User: What is the target?

Advisor: It is an acylphosphatase from Archaeoglobales, and the binder is a nanobody. All structures and binding effects discussed here are computed, not measured.

User: Here are the sequences, each numbered sequentially.

Target: MRVEVYVEGVVQGVGFRYFTQRIAKEIGIKGFVKNLADGRVYIVADGDEEQLDKFLSYIKKGSRSSIVRRVEVREIEESEKFENFNIRF

Starting nanobody: DVQLQASGGGSVQAGGSLRLSCVASQNLSNFNTLGWYRQVPGSQRERVALIIPSYIVYAGSVEGRFTISRDNAKNSIYLQMNNLKPEDSAVYYCRAANGNDYWGQGTQVTVSS

This is the structural model for those sequences.
């Protein structure tokens, strides 16, 4: 299952993308994370339902320096195969 | 032993609304995943909406139009479907999972233009 995730809050410039990558690698989530120009963080996450549940629970908590106010999740079709979890700029 | 009974399907004109219901034979708290899926003959069953402990996810084609919900007191899962389109015509199946998968028998939704 592949989802796209929009994270709103104090989530840029606070180590949130590195936190996201670390958690994704620990759980086995594939995909990427990037900052958006509007101040949100965008994630594409590929995993099974259990992996995604655990991953998104960490995303909702956020890193120590972040404040996560809203998380929007939508399933998307698989069009690109991911072998790892990268930070995209 | 888990049984799921889906209901609420029917025929409606495009732009209309339907509410699907699915009653479980056990407390919904016994499951980690609750959902609605749909299938058109000759196609694979596709996810429409899921409730899992951390989030609710929708297929992109139904986001903003469909709402999944639950009522633990009634052991029931709902799918509120608004602004229906002919492309939404399918058999809708509810799902509950806790390491095992359990499926309702389906309810037909037909949307005419």
């Amino acid at each position: 299952m592949r989802v796209e995730v929009y994270v709103e809050g104090v989530v840029q410039g606070v180590g949130f993308r590195y936190f996201t990558q670390r958690i994704a690698k620990e759980i086995g989530i594939k995909g990427f994370v990037k900052n958006l120009a509007d101040g949100r963080v965008y994630i594409v996450a590929d995993g099974d339902e259990e992996q995604l549940d655990k991953f998104l629970s960490y995303i909702k908590k956020g890193s120590r320096s972040s404040i996560v106010r809203r998380v929007e999740v939508r399933e998307i079709e698989e069009s690109e195969k991911f072998e790892n979890f990268n930070i995209r700029f | 032993d888990v049984q799921l009974q889906a209901s609420g399907g029917g025929s409606v004109q495009a732009g209309g609304s339907l509410r699907l219901s699915c009653v479980a034979s056990q407390n919904l708290s016994n499951f980690n995943t609750l959902g609605w899926y749909r299938q058109v003959p000759g196609s694979q069953r596709e996810r429409v909406a899921l409730i899992i402990p951390s989030y609710i996810v929708y297929a992109g084609s139904v986001e903003g139009r469909f709402t999944i919900s639950r009522d633990n007191a009634k052991n029931s899962i709902y799918l509120q479907m608004n602004n229906l389109k002919p492309e939404d015509s399918a058999v809708y199946y509810c799902r509950a999972a806790n390491g095992n998968d359990y499926w309702g028998q389906g309810t037909q939704v037909t949307v005419s233009s």

Where is the site?

Advisor: It spans the target's helical residues E49, E50, L52, D53, L56, S57 and K60, and its strand residues M1, V3, V73, R74 and E75. Mutations are always in the binder, and the residues they touch are the target's. Each mutant is built on and compared with the incumbent, the best design so far.

User: Do T33S, I56V and V57A together strengthen binding? In CDR1, T33 grazes E49; in CDR2, I56 grazes V73 and V57 rests on V73, R74 and E75.

Advisor: No, predicted binding gets weaker. No reliable pose emerges. Smaller side chains may lose useful packing, but no single mutation can be blamed.

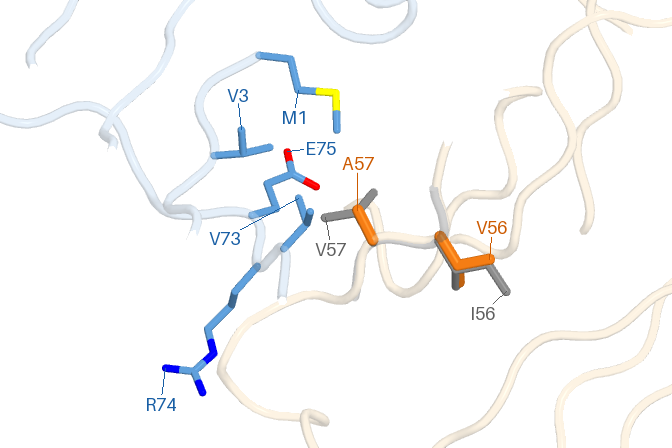
V57A and I56V near target V73, R74 and E75, with old side chains gray, new ones orange and target residues blue. Here and below, any dashes link polar atoms that lie close in one sampled model; the text follows the consensus of the predictions, so the two can differ.

User: Does binding survive Y55K intact? This CDR2 tyrosine lies against L52, L56 and V73.

Advisor: No, it is predicted to weaken. The placement becomes uncertain, probably because a charged lysine suits this hydrophobic patch poorly.

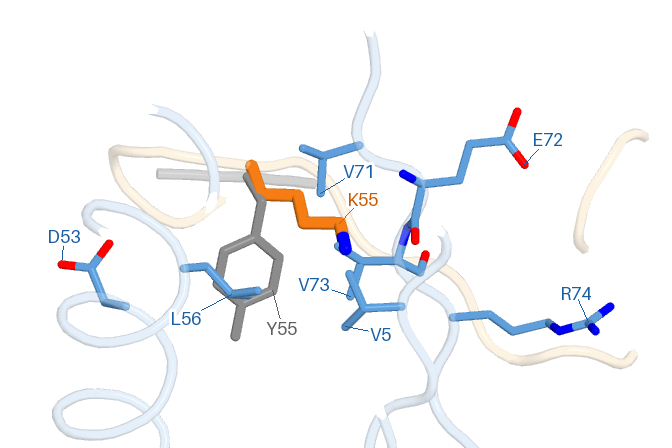
Y55K overlaid on the incumbent's pose, near target D53, L56 and V73.

User: I only have budget for predicted improvements. Does I52K qualify? I52, in CDR2, touches D53.

Advisor: It doesn't; predicted binding is flat. Lysine forms salt bridges with E49 and D53, but binder L50 and P53 lose packing, which may cancel the benefit.

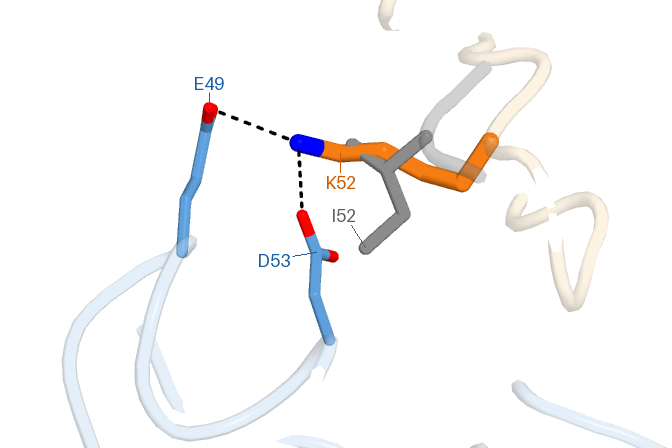
I52K with target E49 and D53.

User: Does S54T strengthen binding? This CDR2 serine hydrogen-bonds to D53 and K60 and touches S57.

Advisor: No, modelled binding stays about the same. Threonine keeps the D53 bonds and reaches L56 but loses the backbone bond to K60, apparently an even trade.

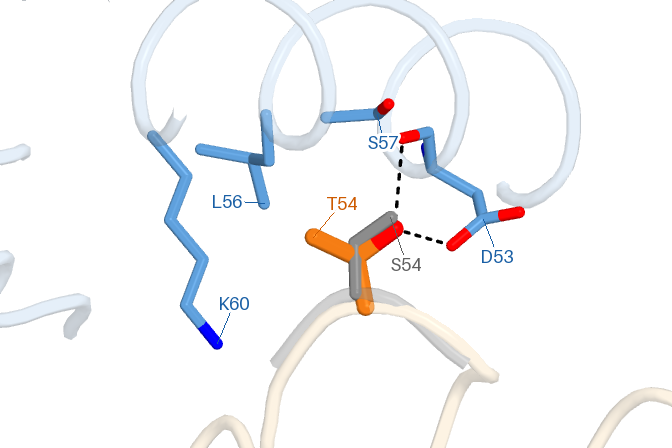
S54T with target D53, L56, S57 and K60.

User: Does binding survive I52R, at that isoleucine touching D53?

Advisor: Yes, and it is predicted to improve, making this the incumbent. Arginine forms a salt bridge with D53 and packs against E49, while binder Y55 trades V73 for M1 and a hydrogen bond to E49's backbone. Since lysine gave no gain, charge alone seems an insufficient explanation.

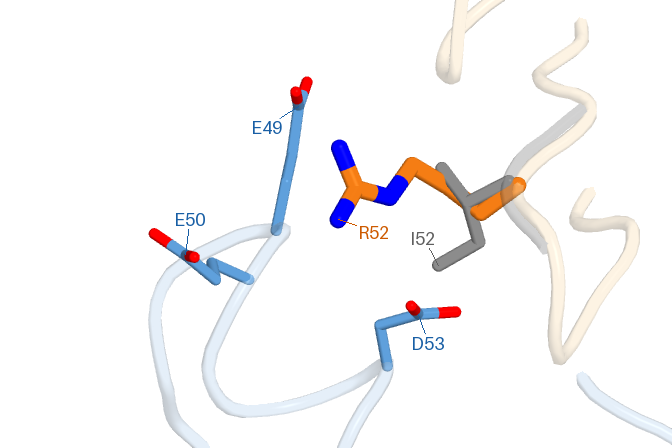
I52R with target E49, E50 and D53.

User: Does Y55F earn a place in my budget? Y55 now touches M1, L52, D53 and L56, besides bonding to E49.

Advisor: It doesn't; computed binding is level. Phenylalanine gives up the hydrogen bond and picks up V73, suggesting that the ring matters more than the hydroxyl.

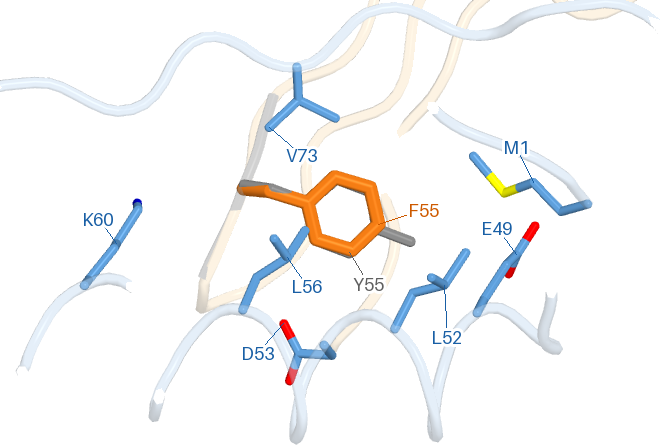
Y55F with target M1, E49, L52, D53, L56 and V73.

User: Do T33Y, P53G and Y58M strengthen binding? T33 brushes E49, while in CDR2, P53 touches D53 and Y58 pairs backbone to backbone with E75.

Advisor: No, predicted binding gets much weaker. The model finds no convincing pose. Crowding at 33 or a looser CDR2 could be responsible.

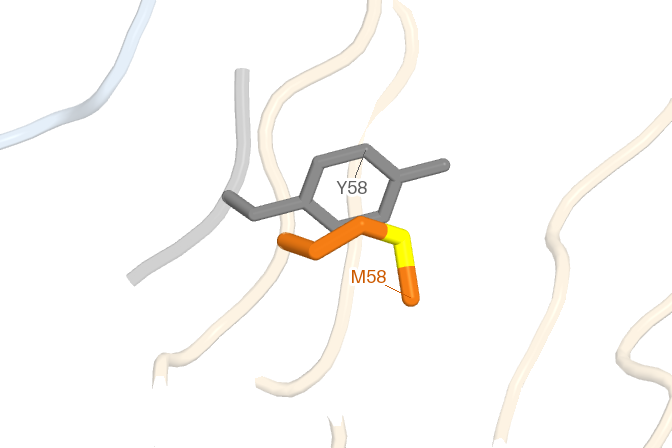
Y58M, with no target residue close enough to draw.

User: Does binding survive T33I alone, given how lightly T33 meets E49?

Advisor: No, it weakens sharply in the prediction. No dependable pose remains. Perhaps this spot beside an acidic residue needs threonine's small, polar side chain.

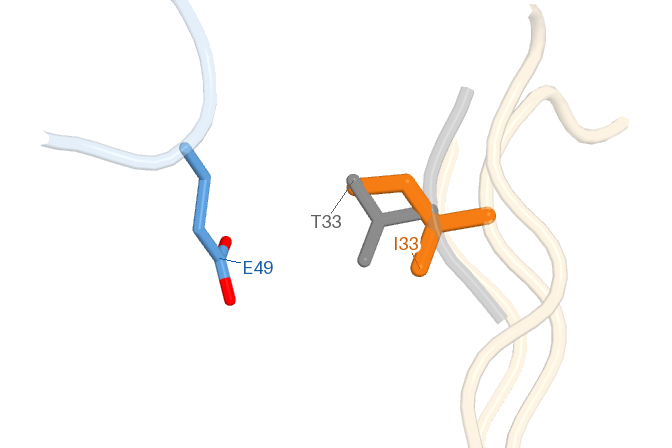
T33I with target E49.

User: Is L34G with R52A and S54A worth funding? L34, in CDR1, has no steady contact. R52 touches E49 and pairs with D53; S54 bonds to D53 and K60 and touches L56 and S57.

Advisor: It is; predicted binding goes up, and all three mutations enter the incumbent. A52 still touches D53, A54 keeps its packing and its backbone bonds to D53 and K60, and binder Y55 regains V73. G34 makes no steady contact. Small residues may let CDR2 sit more snugly, though the credit cannot be divided.

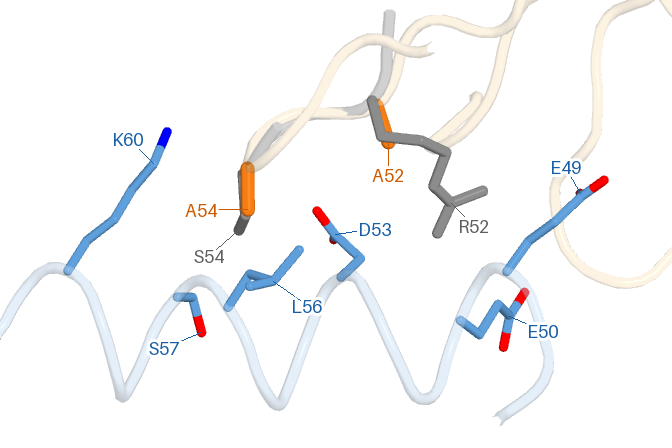
S54A and R52A with target E49, D53, L56, S57 and K60.

User: Does A52K strengthen binding? The alanine touches only D53.

Advisor: No, modelled binding gets far weaker. Lysine makes salt bridges with E49 and D53, yet binder P53 and A54 lose their hold on D53. It may displace the loop, a cost that seems to depend on the surrounding residues, since lysine was neutral when replacing isoleucine.

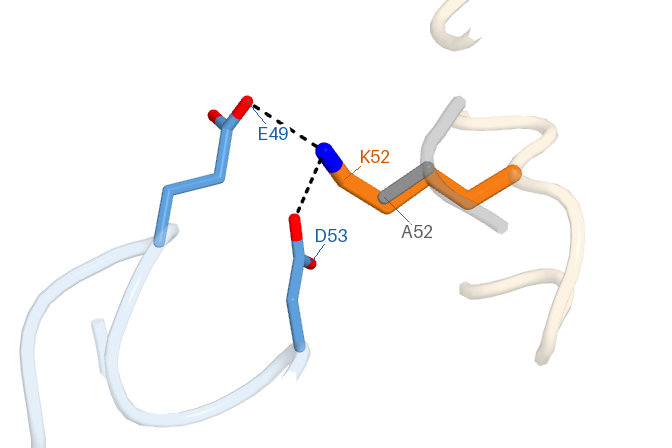
A52K with target E49 and D53.

User: Does binding survive I56M? I56 just skims V73.

Advisor: Yes, it is predicted to remain intact, without a gain. Methionine also just skims V73, so this position probably contributes little directly.

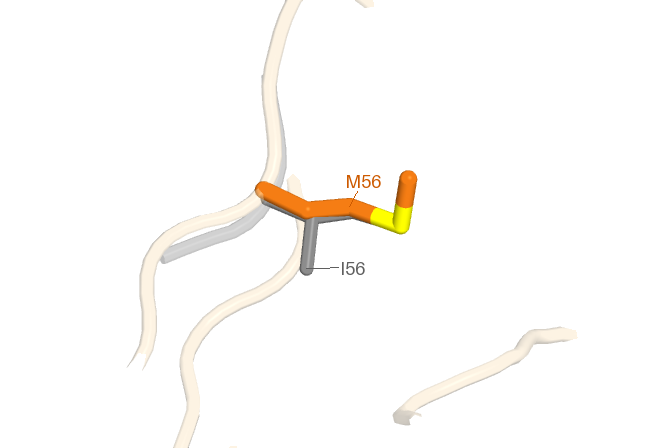
I56M, with no target residue near enough to show.

User: Would Y55F qualify for my budget on this incumbent? Y55 touches M1, L52, D53, L56 and V73, and bonds to E49's backbone.

Advisor: It qualifies; predicted binding rises, and this becomes the incumbent. Phenylalanine keeps all that packing without the hydrogen bond, and binder V57 regains R74. The ring may settle better in the altered loop, but the contacts don't clearly explain why the same mutation was neutral earlier.

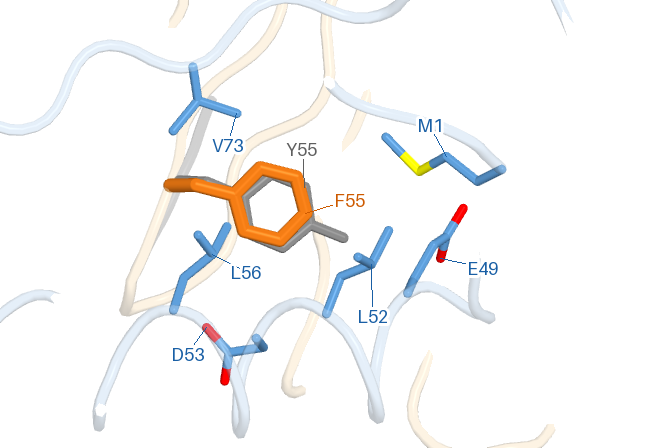
Y55F with target M1, E49, L52, D53, L56 and V73.

User: Does A54K strengthen binding? A54 packs against D53, L56 and S57, with backbone bonds to D53 and K60.

Advisor: No, computed binding gets much weaker. The backbone bonds persist, but contact with L56 goes, and binder A52 leaves D53. Lysine is probably too long here, and target K60 may repel it.

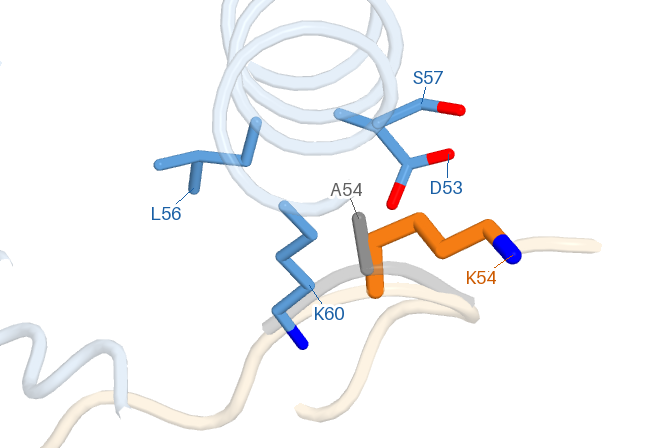
A54K with target D53, L56, S57 and K60.

User: Does binding survive T33D, A54D and V57A? T33 grazes E49, A54 sits against D53, L56, S57 and K60, and V57 touches R74 and E75.

Advisor: No, a steep drop is predicted. The binder has no credible placement. The aspartates could be repelled by target E49 and D53, though V57A may contribute too.

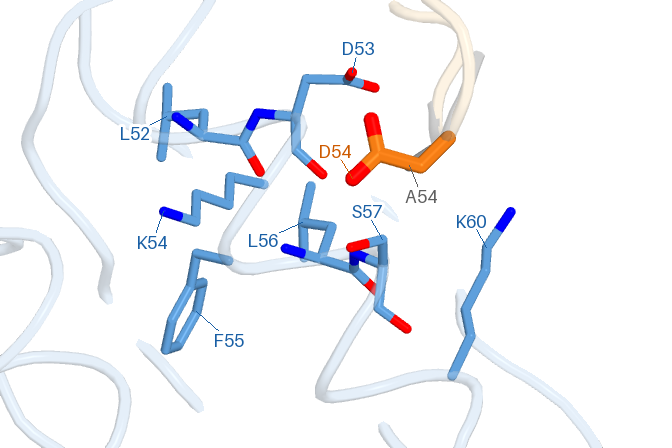
A54D overlaid on the incumbent's pose, near target D53, L56, S57 and K60.

User: Should I spend on F55I with N98D and G99T? F55 covers M1, L52, D53, L56 and V73, while N98 and G99, in CDR3, brush E50.

Advisor: No; predicted binding goes far down. The pose is unresolved. Losing the ring and adding acid near target E50 are both plausible causes.

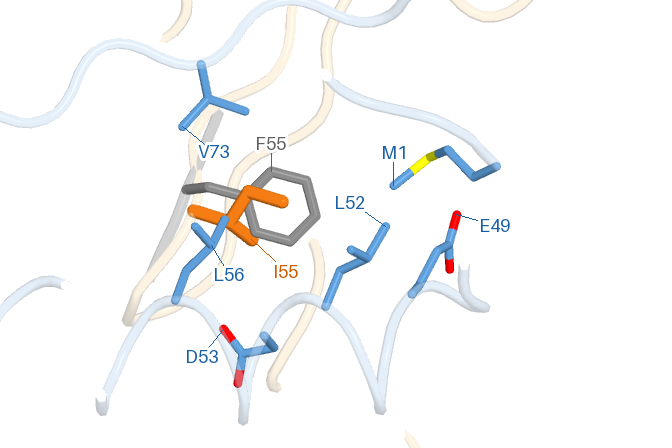
F55I with target M1, L52, D53, L56 and V73.

User: Does R95K strengthen binding? This CDR3 arginine forms a salt bridge with E49.

Advisor: No, modelled binding gets weaker. Lysine keeps the bridge and binder T33 gains a hydrogen bond to E49, but binder F55 loses M1. Arginine's reach and broad charged tip may position the binder better.

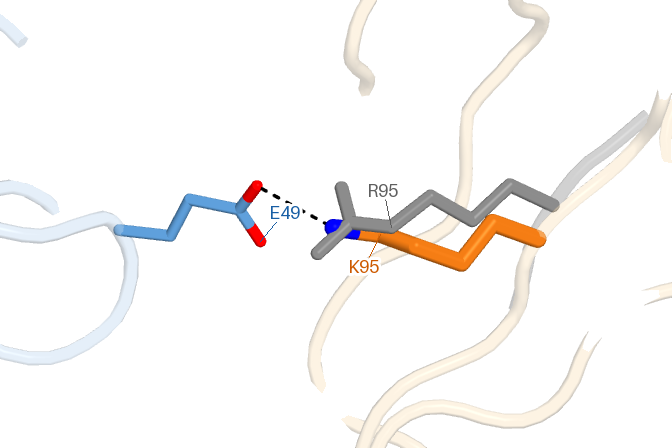
R95K with target E49.

User: Does binding survive P53F, F55E and G99S? P53 touches D53, F55 covers the hydrophobic patch, and G99 grazes E50.

Advisor: No, it is predicted to weaken greatly. No trustworthy pose appears. Glutamate on a hydrophobic patch beside target D53 looks unfavorable, but it is not tested alone.

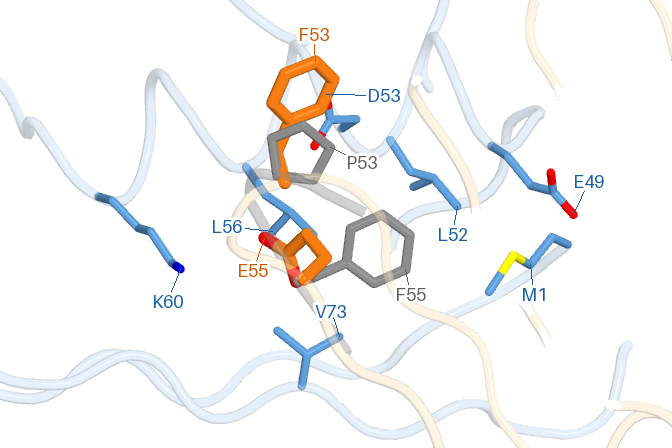
F55E and P53F overlaid on the incumbent's pose, near target L52, D53, L56 and V73.

User: Does R95M, at the arginine paired with E49, merit my budget?

Advisor: It doesn't; predicted binding plunges. The model cannot settle on a pose. Methionine cannot form a salt bridge, so with lysine's milder loss, this suggests the charge is important.

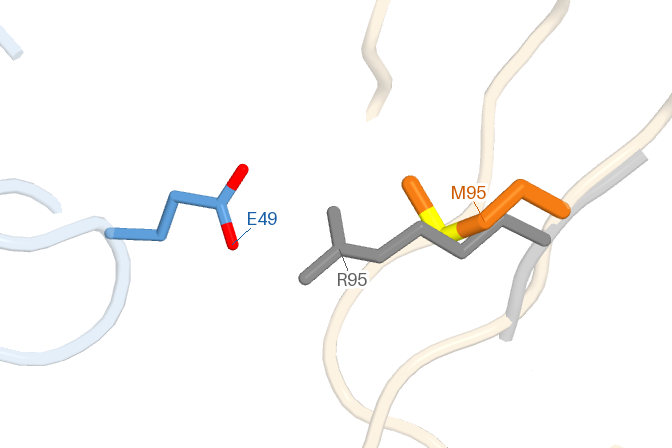
R95M with target E49.

User: Do P53Y, F55I and R95Y strengthen binding? The old residues meet D53, the hydrophobic patch and E49, respectively.

Advisor: No, computed binding gets far weaker. There is no reliable pose. The proline, the ring at 55 and the salt bridge all go together, so their costs cannot be separated.

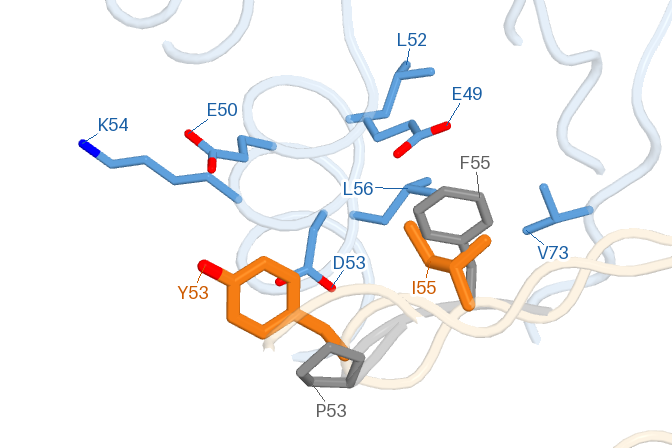
F55I and P53Y overlaid on the incumbent's pose, near target E49, L52, D53, L56 and V73.

User: Which design is best overall?

Advisor: The one carrying L34G, I52A, S54A and Y55F. It is predicted to bind far better than the start, with a confidently modelled interface.

Final nanobody: DVQLQASGGGSVQAGGSLRLSCVASQNLSNFNTGGWYRQVPGSQRERVALIAPAFIVYAGSVEGRFTISRDNAKNSIYLQMNNLKPEDSAVYYCRAANGNDYWGQGTQVTVSS

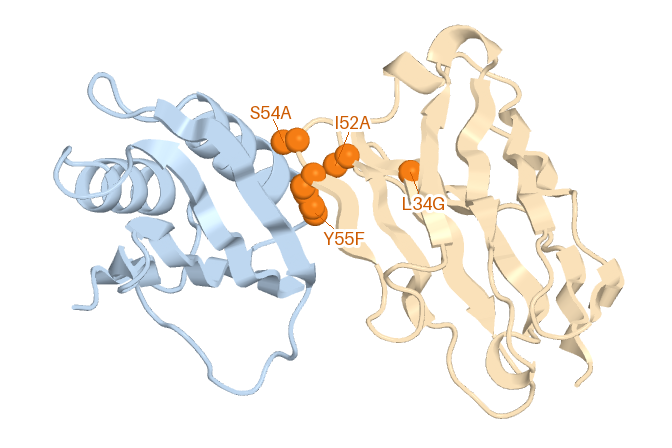
The whole final complex, with the target pale blue, the binder pale orange and side chains that differ from the start as orange spheres.

User: What does this target want from a binder?

Advisor: The predictions favor an aromatic ring at binder 55, here phenylalanine, over target M1, L52, L56 and V73, and arginine at binder 95 paired with target E49. They favor a compact CDR2, with A52, P53 and A54 against target D53 and the backbone of A54 bonding to target D53 and K60. The alanines arrive with G34, so their separate value is unknown.

At the edge, binder V57 packs against target R74 and E75, while framework R47 and E63 form salt bridges with target E75 and R74, respectively; neither framework residue is tested. Binder 56 tolerates methionine.

The predictions argue for keeping threonine at binder 33, and against charge at 55, lysine at 52 or 54 in the compact loop, and replacing R95. Extra salt bridges do not necessarily help if the loop loses its close fit.